How a nanobody loop surface meets a nitrogenase cofactor-assembly protein

The target is the dinitrogenase iron-molybdenum cofactor biosynthesis protein from Thermodesulfobacteriota, and the binder is a nanobody of 118 residues. Structures and binding changes alike are computed by a model that predicts structures and scores interfaces; nothing here is measured in the lab.

Target sequence: MTRKTIAVPSMHPGGLDAMRAGHFGHCDVFTLVSVENNEIKDITIVENPPHTQGGCIGPVNTLYSNGAHALIVGGIGMRPLMGFRQYGIDVYYGPQGETVREVVDLLLRGELELIGDHQVCGGGGRMM

Starting nanobody: QVQLQESGGGLVQPGGSLRLSCAASGSTSGISEMGWYRQVPGKERELVATIRIFGIEQFADSARGRFTISRGNAKNTVYLQMNNLKPEDTAVYYCWSSPAGRIFYDTWGQGTQVTVSS

Predicted structure:
């Protein structure tokens, strides 16, 4: 496996032992985990930028600029999901209650699935 | 399915230059990143340079400043310009691509030999 960067929305202060934020749009920071040969190699913490009018695209651009290949979330809206798909950043569903390390380990074992359109929060299901 | 075809390898003297090309064919709309790895016999493949669809580049320290990478927009083609070649650059150079949706399912070319004679 070649080197990949996995982004994980995280609670302050971030890092491998931090708890994950449940929703992409409501995190303190992103923990970017570099993996290679099925092993964690390095981490970087990136601040979640302030929301602007139209909300969720700033973080999409930030993660792409920082080299993210994938993102692990507990929830995400359709607009940021489409942004990640446009950039070729894979978005995985990660179950709640794990640290960053735990959820990255699940991804490396192939135990997480890509988010499907039916799993998206808020976009097409907002009035339900 | 993506197929990668390399060209441009060969024998060159120290200080010389080579340009490697790689053309992707097949289901190329899903390619998110392309680049080059190299392998010396008995060692694992190592990154040389990569480029993402919107232009973010990565280089190994050994390549930085001597090599450049570029991508042909219309052809899903990637080029590696290698300048000031050294004997330690001798290796098999593999074109590589990474698809969106399957980040763990890399595609590799056959490899092209680069030999820098001392």
């Amino acid at each position: 496996m070649t080197r990949k960067t996995i982004a994980v929305p995280s609670m302050h202060p971030g890092g491998l032992d931090a708890m994950r934020a449940g929703h992409f749009g409501h995190c303190d920071v992103f923990t970017l985990v570099s993996v290679e040969n099925n092993e964690i190699k390095d981490i970087t913490i990136v601040e979640n930028p302030p929301h602007t009018q139209g909300g969720c695209i700033g973080p999409v651009n930030t993660l792409y600029s920082n080299g993210a290949h994938a993102l692990i979330v507990g929830g995400i809206g359709m607009r940021p999901l489409m942004g990640f798909r446009q950039y070729g950043i894979d978005v995985y569903y990660g179950p709640q209650g794990e640290t960053v390390r735990e959820v990255v380990d699940l991804l490396l074992r192939g135990e997480l699935e890509l988010i499907g359109d039916h799993q998206v929060c808020g976009g097409g299901g907002r009035m339900m | 399915q993506v197929q990668l075809q390399e060209s441009g390898g060969g024998l060159v003297q120290p200080g010389g230059s080579l340009r490697l090309s790689c053309a992707a064919s097949g289901s190329t709309s899903g390619i998110s990143e392309m680049g080059w790895y190299r392998q010396v016999p008995g060692k694992e493949r190592e990154l040389v340079a990569t480029i993402r669809i919107f232009g973010i580049e990565q280089f190994a320290d050994s390549a930085r400043g001597r090599f450049t990478i570029s991508r042909g927009n219309a052809k899903n083609t990637v080029y590696l310009q290698m300048n000031n070649l050294k004997p330690e650059d001798t290796a098999v150079y593999y074109c590589w691509s990474s698809p969106a949706g399957r980040i763990f399912y890399d595609t590799w070319g056959q490899g092209t030999q680069v030999t820098v004679s001392s």

How does the starting design sit? Numbering runs sequentially along each chain. In the model, CDR2 lies on the target's Tyr64: Arg52, Phe54 and Ile56 all rest against it, and Arg52 also hydrogen-bonds to the backbone of the target's Ala68. CDR3 does much of the rest. Its Phe104 sits among the target's Met1, Leu107 and Leu108, its Ile103 lies against His69 and Asp90, and its Asp106 forms a salt bridge with Lys4. Glu33 in CDR1 hydrogen-bonds to His69, while Tyr37, Trp96 and Trp108 lean on Thr2.

1. What happens when a CDR3 residue that touches nothing is changed? The mutation is P99L, and Pro99 has no steady contact with the target. The mutant is superior by the score and becomes the current lead. Leu99 has no steady contact either. Nearby, Phe104 now reaches the target's Ile6, while the backbone hydrogen bonds from Arg102 and Ile103 to Asp90 disappear. Perhaps losing the rigid proline lets the loop settle differently, but the contacts alone do not explain the gain.

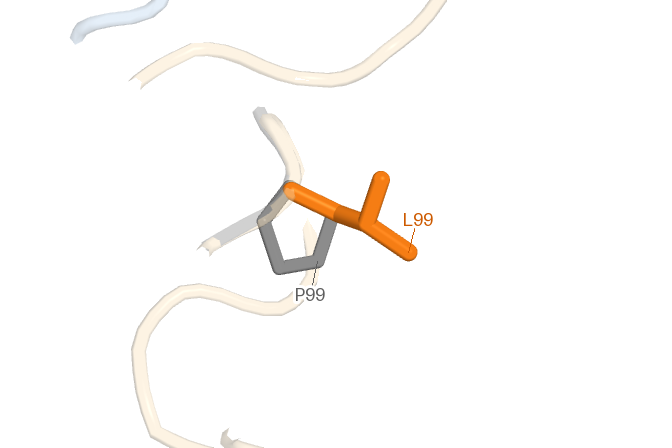
P99L in close-up, old side chain gray and new one orange; no target residue, which would be blue, is close enough to be drawn. Here and below, any dashes link polar atoms that lie close in one sampled model; the description keeps to bonds found in a majority of the models.

2. Does trimming a side chain at the edge matter? I53V shortens a CDR2 residue that makes only slight contact with the target's Tyr64. Predicted affinity stays about the same, so the current lead stands. Val53 grazes Tyr64 just as Ile53 does, which fits a small change between two greasy side chains at a lightly used spot.

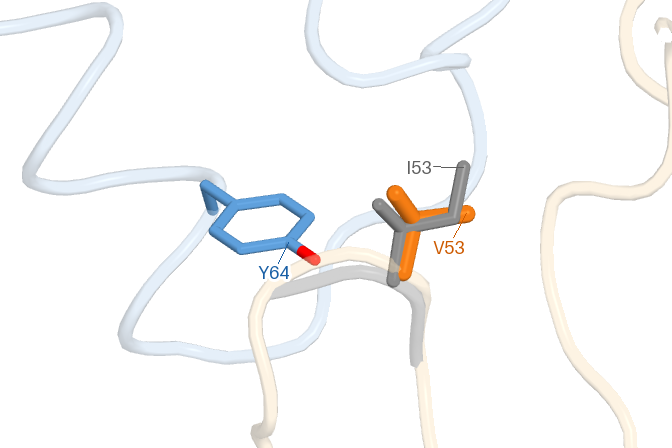
I53V beside the target's Tyr64.

3. Can this surface take new charges? S32V/A100K/I103D changes three residues at once. Ser32 grazes the target's Gly88, Ala100 grazes Gly88 and Asp90, and Ile103 lies against His69 and Asp90 with a backbone hydrogen bond to Lys4. The triple mutant is predicted to diminish binding greatly, and the current lead stays. The model gives no reliable placement, so no new contacts can be read. An acidic Asp103 near the target's acidic Asp90 is a plausible cost, though the three mutations cannot be separated.

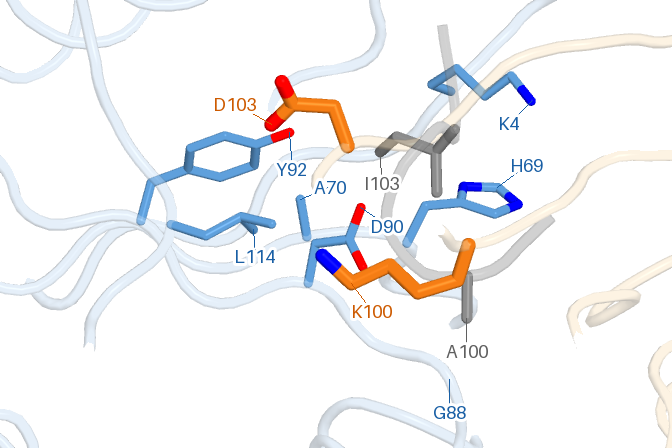
I103D and A100K, with the variant laid onto the earlier design's pose, near the target's His69, Gly88 and Asp90.

4. Is a broad aromatic ring a fair trade for an arginine? In R52W/G101L, Arg52 starts out against the target's Tyr64 and hydrogen-bonded to the backbone of Ala68, while Gly101 offers a backbone hydrogen bond to Asp90. By the score the pair is inferior, and the current lead is kept. Trp52 covers Tyr64, Gly67 and His69, and Leu101 keeps its backbone bond and adds contact with Leu114. So contacts are gained, yet the arginine's hydrogen bond is gone, and tryptophan may not make up for it. The pair does not show which mutation costs more.

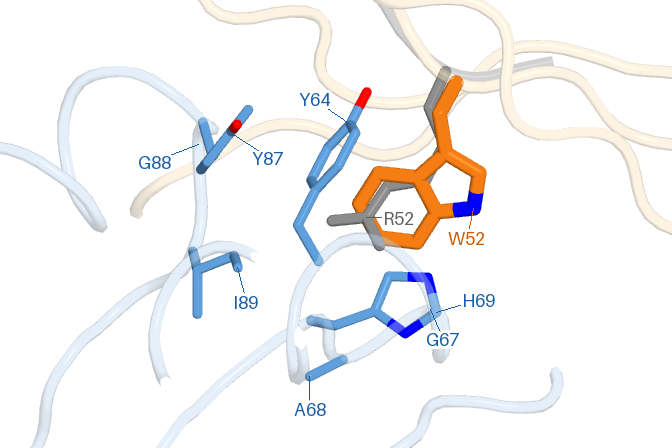
R52W near the target's Tyr64, Ala68 and His69.

5. What if a small polar residue becomes a long, positive one? S98R replaces a CDR3 serine that hydrogen-bonds to the target's Lys4. Predicted affinity decreases sharply, and the current lead remains. With no dependable pose for Arg98, the contacts offer no explanation.

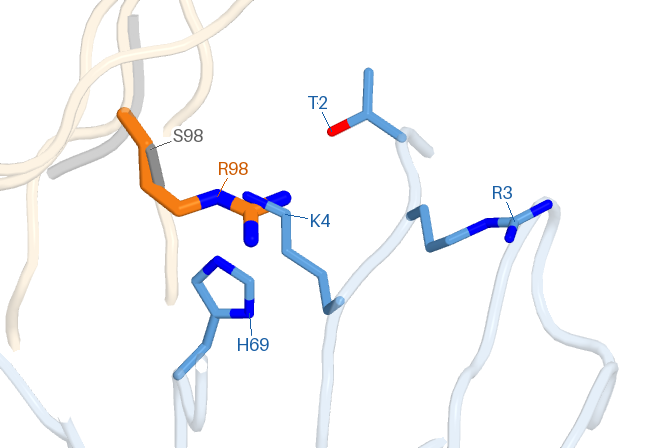
S98R, with the variant laid onto the earlier design's pose, near the target's Lys4 and His69.

6. How much aromatic bulk does the interface need? F54Y/G101A/F104V touches three positions. Phe54 rests on the target's Tyr64 and Tyr87 and makes a backbone hydrogen bond to Tyr64; Gly101 makes one to Asp90; Phe104 sits among Met1, Lys4, Ile6, Leu107 and Leu108. The combination is far inferior by the score, so the current lead holds. Its pose is too uncertain to read. Valine is much smaller than phenylalanine and may leave the greasy patch poorly filled, but the blame cannot be assigned to one mutation.

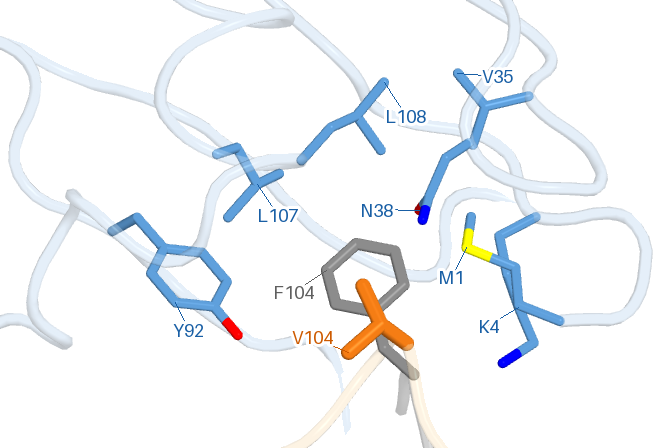
F104V near the target's Met1, Leu107 and Leu108.

7. Would one charge of each sign do better? F54R/I103E puts a positive residue where Phe54 meets Tyr64 and Tyr87, and a negative one where Ile103 meets the target's His69 and Asp90. This double mutant is predicted to weaken binding severely, leaving the current lead in place. Again no pose can be trusted. Glu103, like an aspartate there, would bring negative charge towards Asp90, a likely but unisolated penalty.

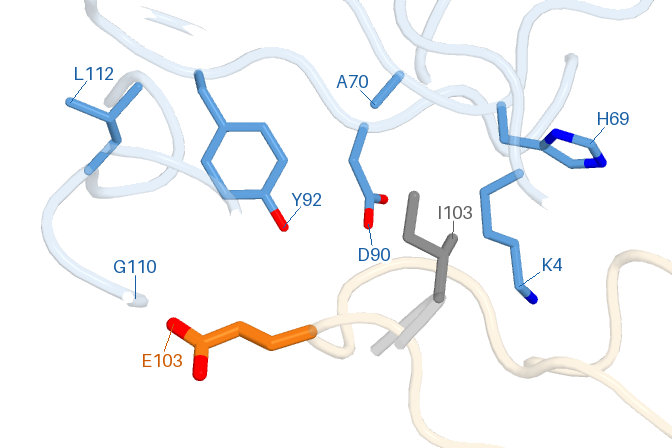
I103E, with the variant laid onto the earlier design's pose, near the target's Lys4, His69 and Asp90.

8. Can three anchors change together if one keeps its charge? In R52Q/F104P/D106E, Arg52 holds Tyr64 and the backbone of Ala68, Phe104 fills the patch around the target's Met1, Leu107 and Leu108, and Asp106 bonds to Thr2 and forms a salt bridge with Lys4. Predicted affinity falls steeply, and the current lead is unchanged. The new contacts cannot be read with confidence. Proline lacks the aromatic ring of Phe104, which may hurt, but the other two mutations could contribute as well.

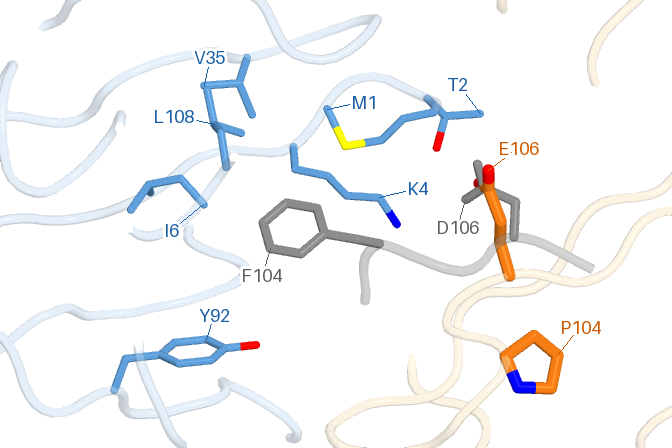
F104P and D106E, with the variant laid onto the earlier design's pose, near the target's Met1, Thr2 and Lys4.

9. Does a mutation behave the same in new company? I56L/S98R brings back Arg98, this time with a change at Ile56, which rests on the target's Tyr64. Ser98 still hydrogen-bonds to Lys4 beforehand. The pair is predicted to boost binding and becomes the current lead. Leu56 stays on Tyr64, Arg98 lies along Lys4 and His69, and Arg52 gains hydrogen bonds to His69 and the backbone of Gly67. Phe104 loses its touch on Ile6. Since S98R alone fares far worse on the same background, the benefit belongs to the pair; why leucine makes the difference is not clear from the contacts.

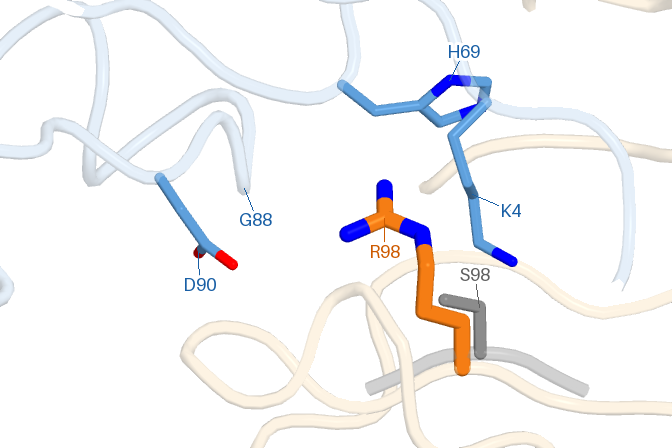
S98R near the target's Lys4, His69 and Gly88.

10. Can aromatic residues swap for one another? F54Y/W96Y alters Phe54, which lies against the target's Tyr64, Gln86 and Tyr87 and makes a backbone hydrogen bond to Tyr64, and Trp96, which leans on Thr2. The score barely moves, and the current lead stays. Tyr54 still covers Tyr64 and Tyr87, and Tyr96 still meets Thr2. Tyr37 gains a hydrogen bond to the backbone of the target's Arg3, while Arg52 loses its bond to His69. Keeping an aromatic ring at both places probably preserves most of the fit.

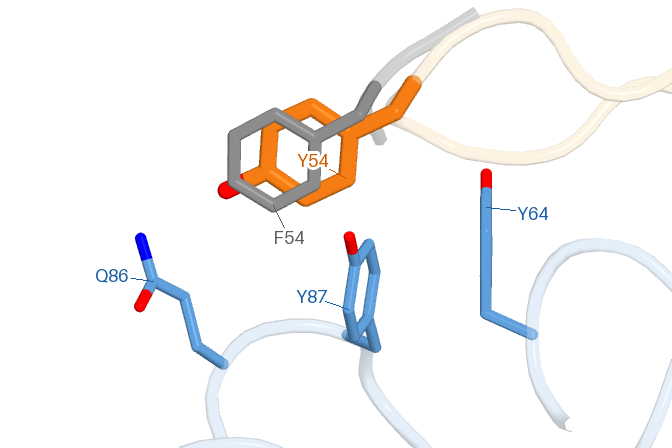
F54Y near the target's Tyr64, Gln86 and Tyr87.

11. Does the shape of a greasy side chain count? I103L swaps one hydrophobic residue for another of the same size. Ile103 touches the target's Lys4, His69, Ala70 and Tyr92 and makes a backbone hydrogen bond to Lys4. The mutant is superior by the score and becomes the current lead. Leu103 keeps every one of those contacts, while Phe54 lets go of Tyr64. A better fit of leucine's shape is possible, but the contacts do not show it.

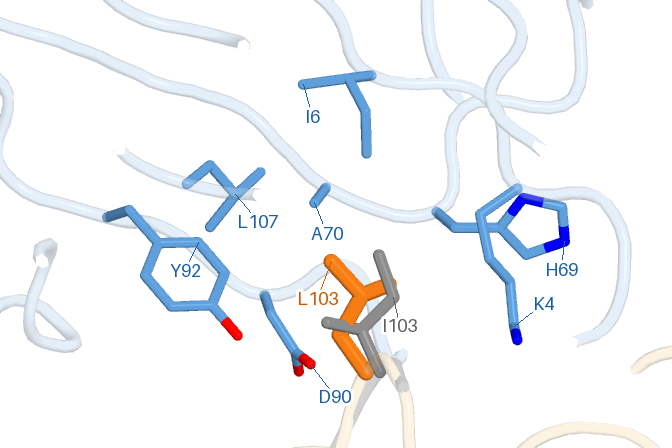
I103L near the target's Lys4, His69, Ala70 and Tyr92.

12. What if an aromatic residue in CDR2 is removed altogether? G30S/I53V/F54G does this alongside two milder mutations. Gly30 has no steady contact, Ile53 only grazes the target's Gln86, and Phe54 now touches just Tyr87. Predicted affinity increases, and the triple mutant is the current lead. Val53 takes over contact with Tyr87, Gly54 and Gly55 make backbone hydrogen bonds to Tyr64, and Ser32 meets Gly88. Arg52 gives up its bond to His69. Without a side chain at 54, the backbone may approach Tyr64 more easily, though the gain belongs to the three mutations together.

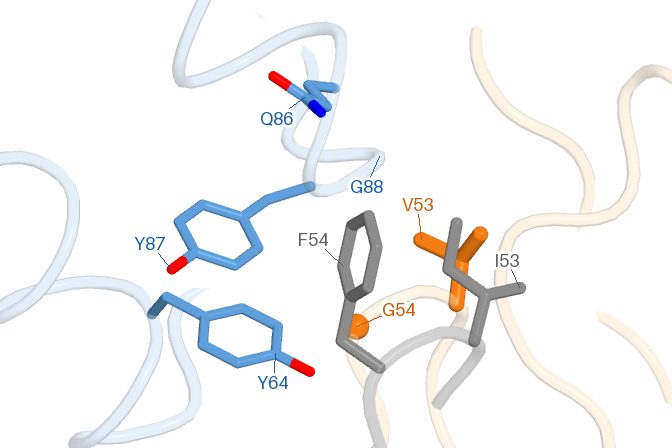
F54G and I53V near the target's Tyr64, Gln86 and Tyr87.

13. Does one negative charge in CDR1 upset things? S32D changes a serine that rests on the target's Gly88. Binding is predicted to be about as strong as before, so the current lead stays. Asp32 keeps the contact with Gly88 but sits near the target's Asp90, a like charge. Any repulsion seems too weak, or too well balanced, to show.

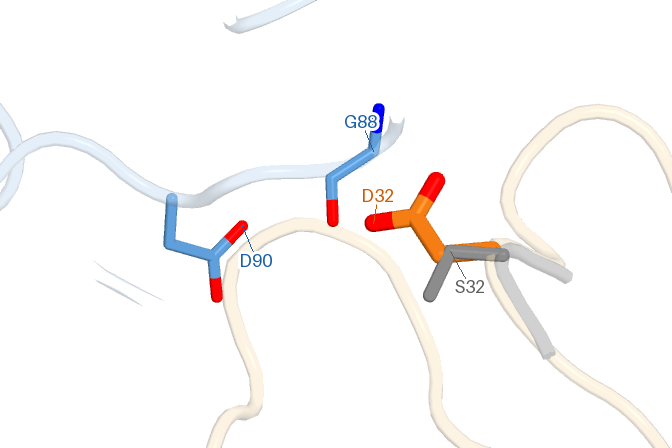
S32D near the target's Gly88 and Asp90.

14. Must position 55 be glycine? G55S adds a small side chain where Gly55 makes a backbone hydrogen bond to the target's Tyr64. The result is level with the current lead, which is kept. Ser55 makes only glancing contact with Tyr64, and Ser32 leaves Gly88, but Val53 picks up a backbone hydrogen bond to Tyr64. That replacement may offset the loss.

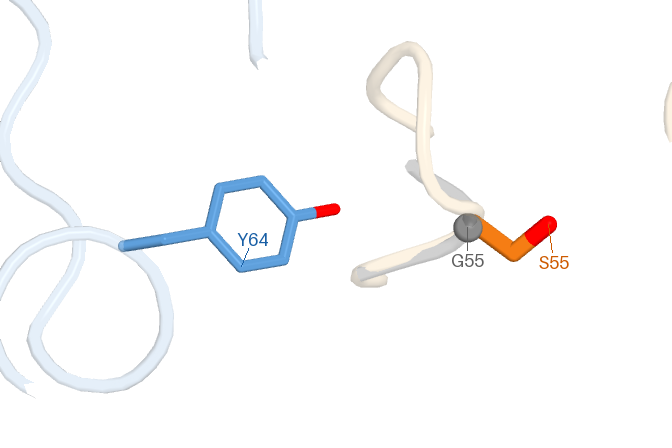
G55S beside the target's Tyr64.

15. And if the same glycine becomes proline? G55P again starts from the backbone hydrogen bond to Tyr64. This mutant is far inferior by the score, and the current lead survives. Pro55 lies against the target's Gln86, but the backbone bonds from 54 and 55 to Tyr64 vanish, as do Val53's contact with Tyr87 and Ser32's with Gly88. Arg98 also ends up near Lys4, positive beside positive. Rigid proline probably prevents the loop from keeping its shape.

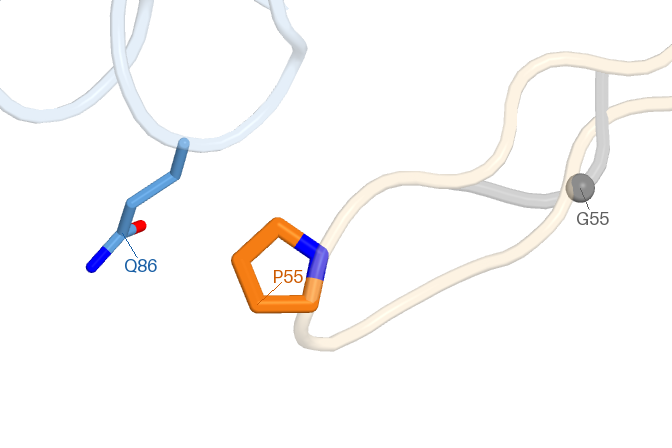
G55P, with the old binder laid onto the new pose, near the target's Gln86.

16. What does Arg52 contribute on its own? R52L replaces it alone, taking away a side chain that covers the target's Tyr64 and hydrogen-bonds to the backbone of Gly67 and Ala68. Predicted affinity drops heavily, and the current lead stays. Leu52 still rests on Tyr64, but both hydrogen bonds are lost. Leucine is nonpolar and cannot replace them, which likely accounts for much of the drop.

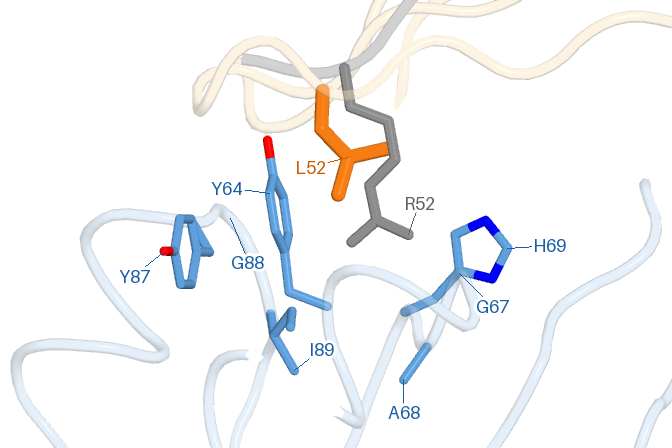
R52L near the target's Tyr64, Gly67 and Ala68.

The best design overall is therefore the G30S/I53V/F54G mutant of step 12, which also carries P99L, I56L/S98R and I103L. It is far superior to the starting design by the score.

Final nanobody: QVQLQESGGGLVQPGGSLRLSCAASGSTSSISEMGWYRQVPGKERELVATIRVGGLEQFADSARGRFTISRGNAKNTVYLQMNNLKPEDTAVYYCWSRLAGRLFYDTWGQGTQVTVSS

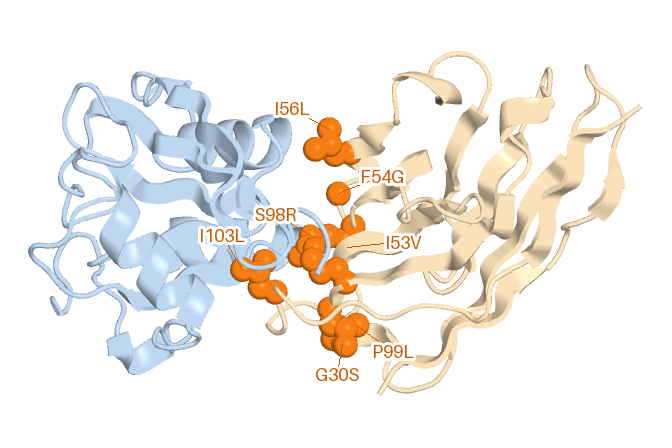
The whole final complex, target pale blue and binder pale orange, with the side chains that differ from the start as orange spheres.

What does this target want from a binder? The predictions favor an arginine at 52, able to cover Tyr64 and hydrogen-bond to the backbone of Gly67 and Ala68; leucine alone there is costly, and tryptophan and glutamine appear only in weaker combinations. Position 103 favors a hydrophobic residue, leucine over isoleucine, and acidic residues near Asp90 are best avoided, though they were tried only in combinations. Phe104 suits the greasy patch of Met1, Leu107 and Leu108; its replacements also fared badly, but never alone.

In CDR2, glycine at 54 does well together with Ser30 and Val53, and position 55 accepts glycine or serine but not proline. Arg98 is favored only with Leu56 beside it. Leu99 helps without touching the target, a reminder that contacts do not tell everything. Asp106, facing Lys4 and Thr2, and Glu33, facing His69, look worth keeping, although neither is tested by itself.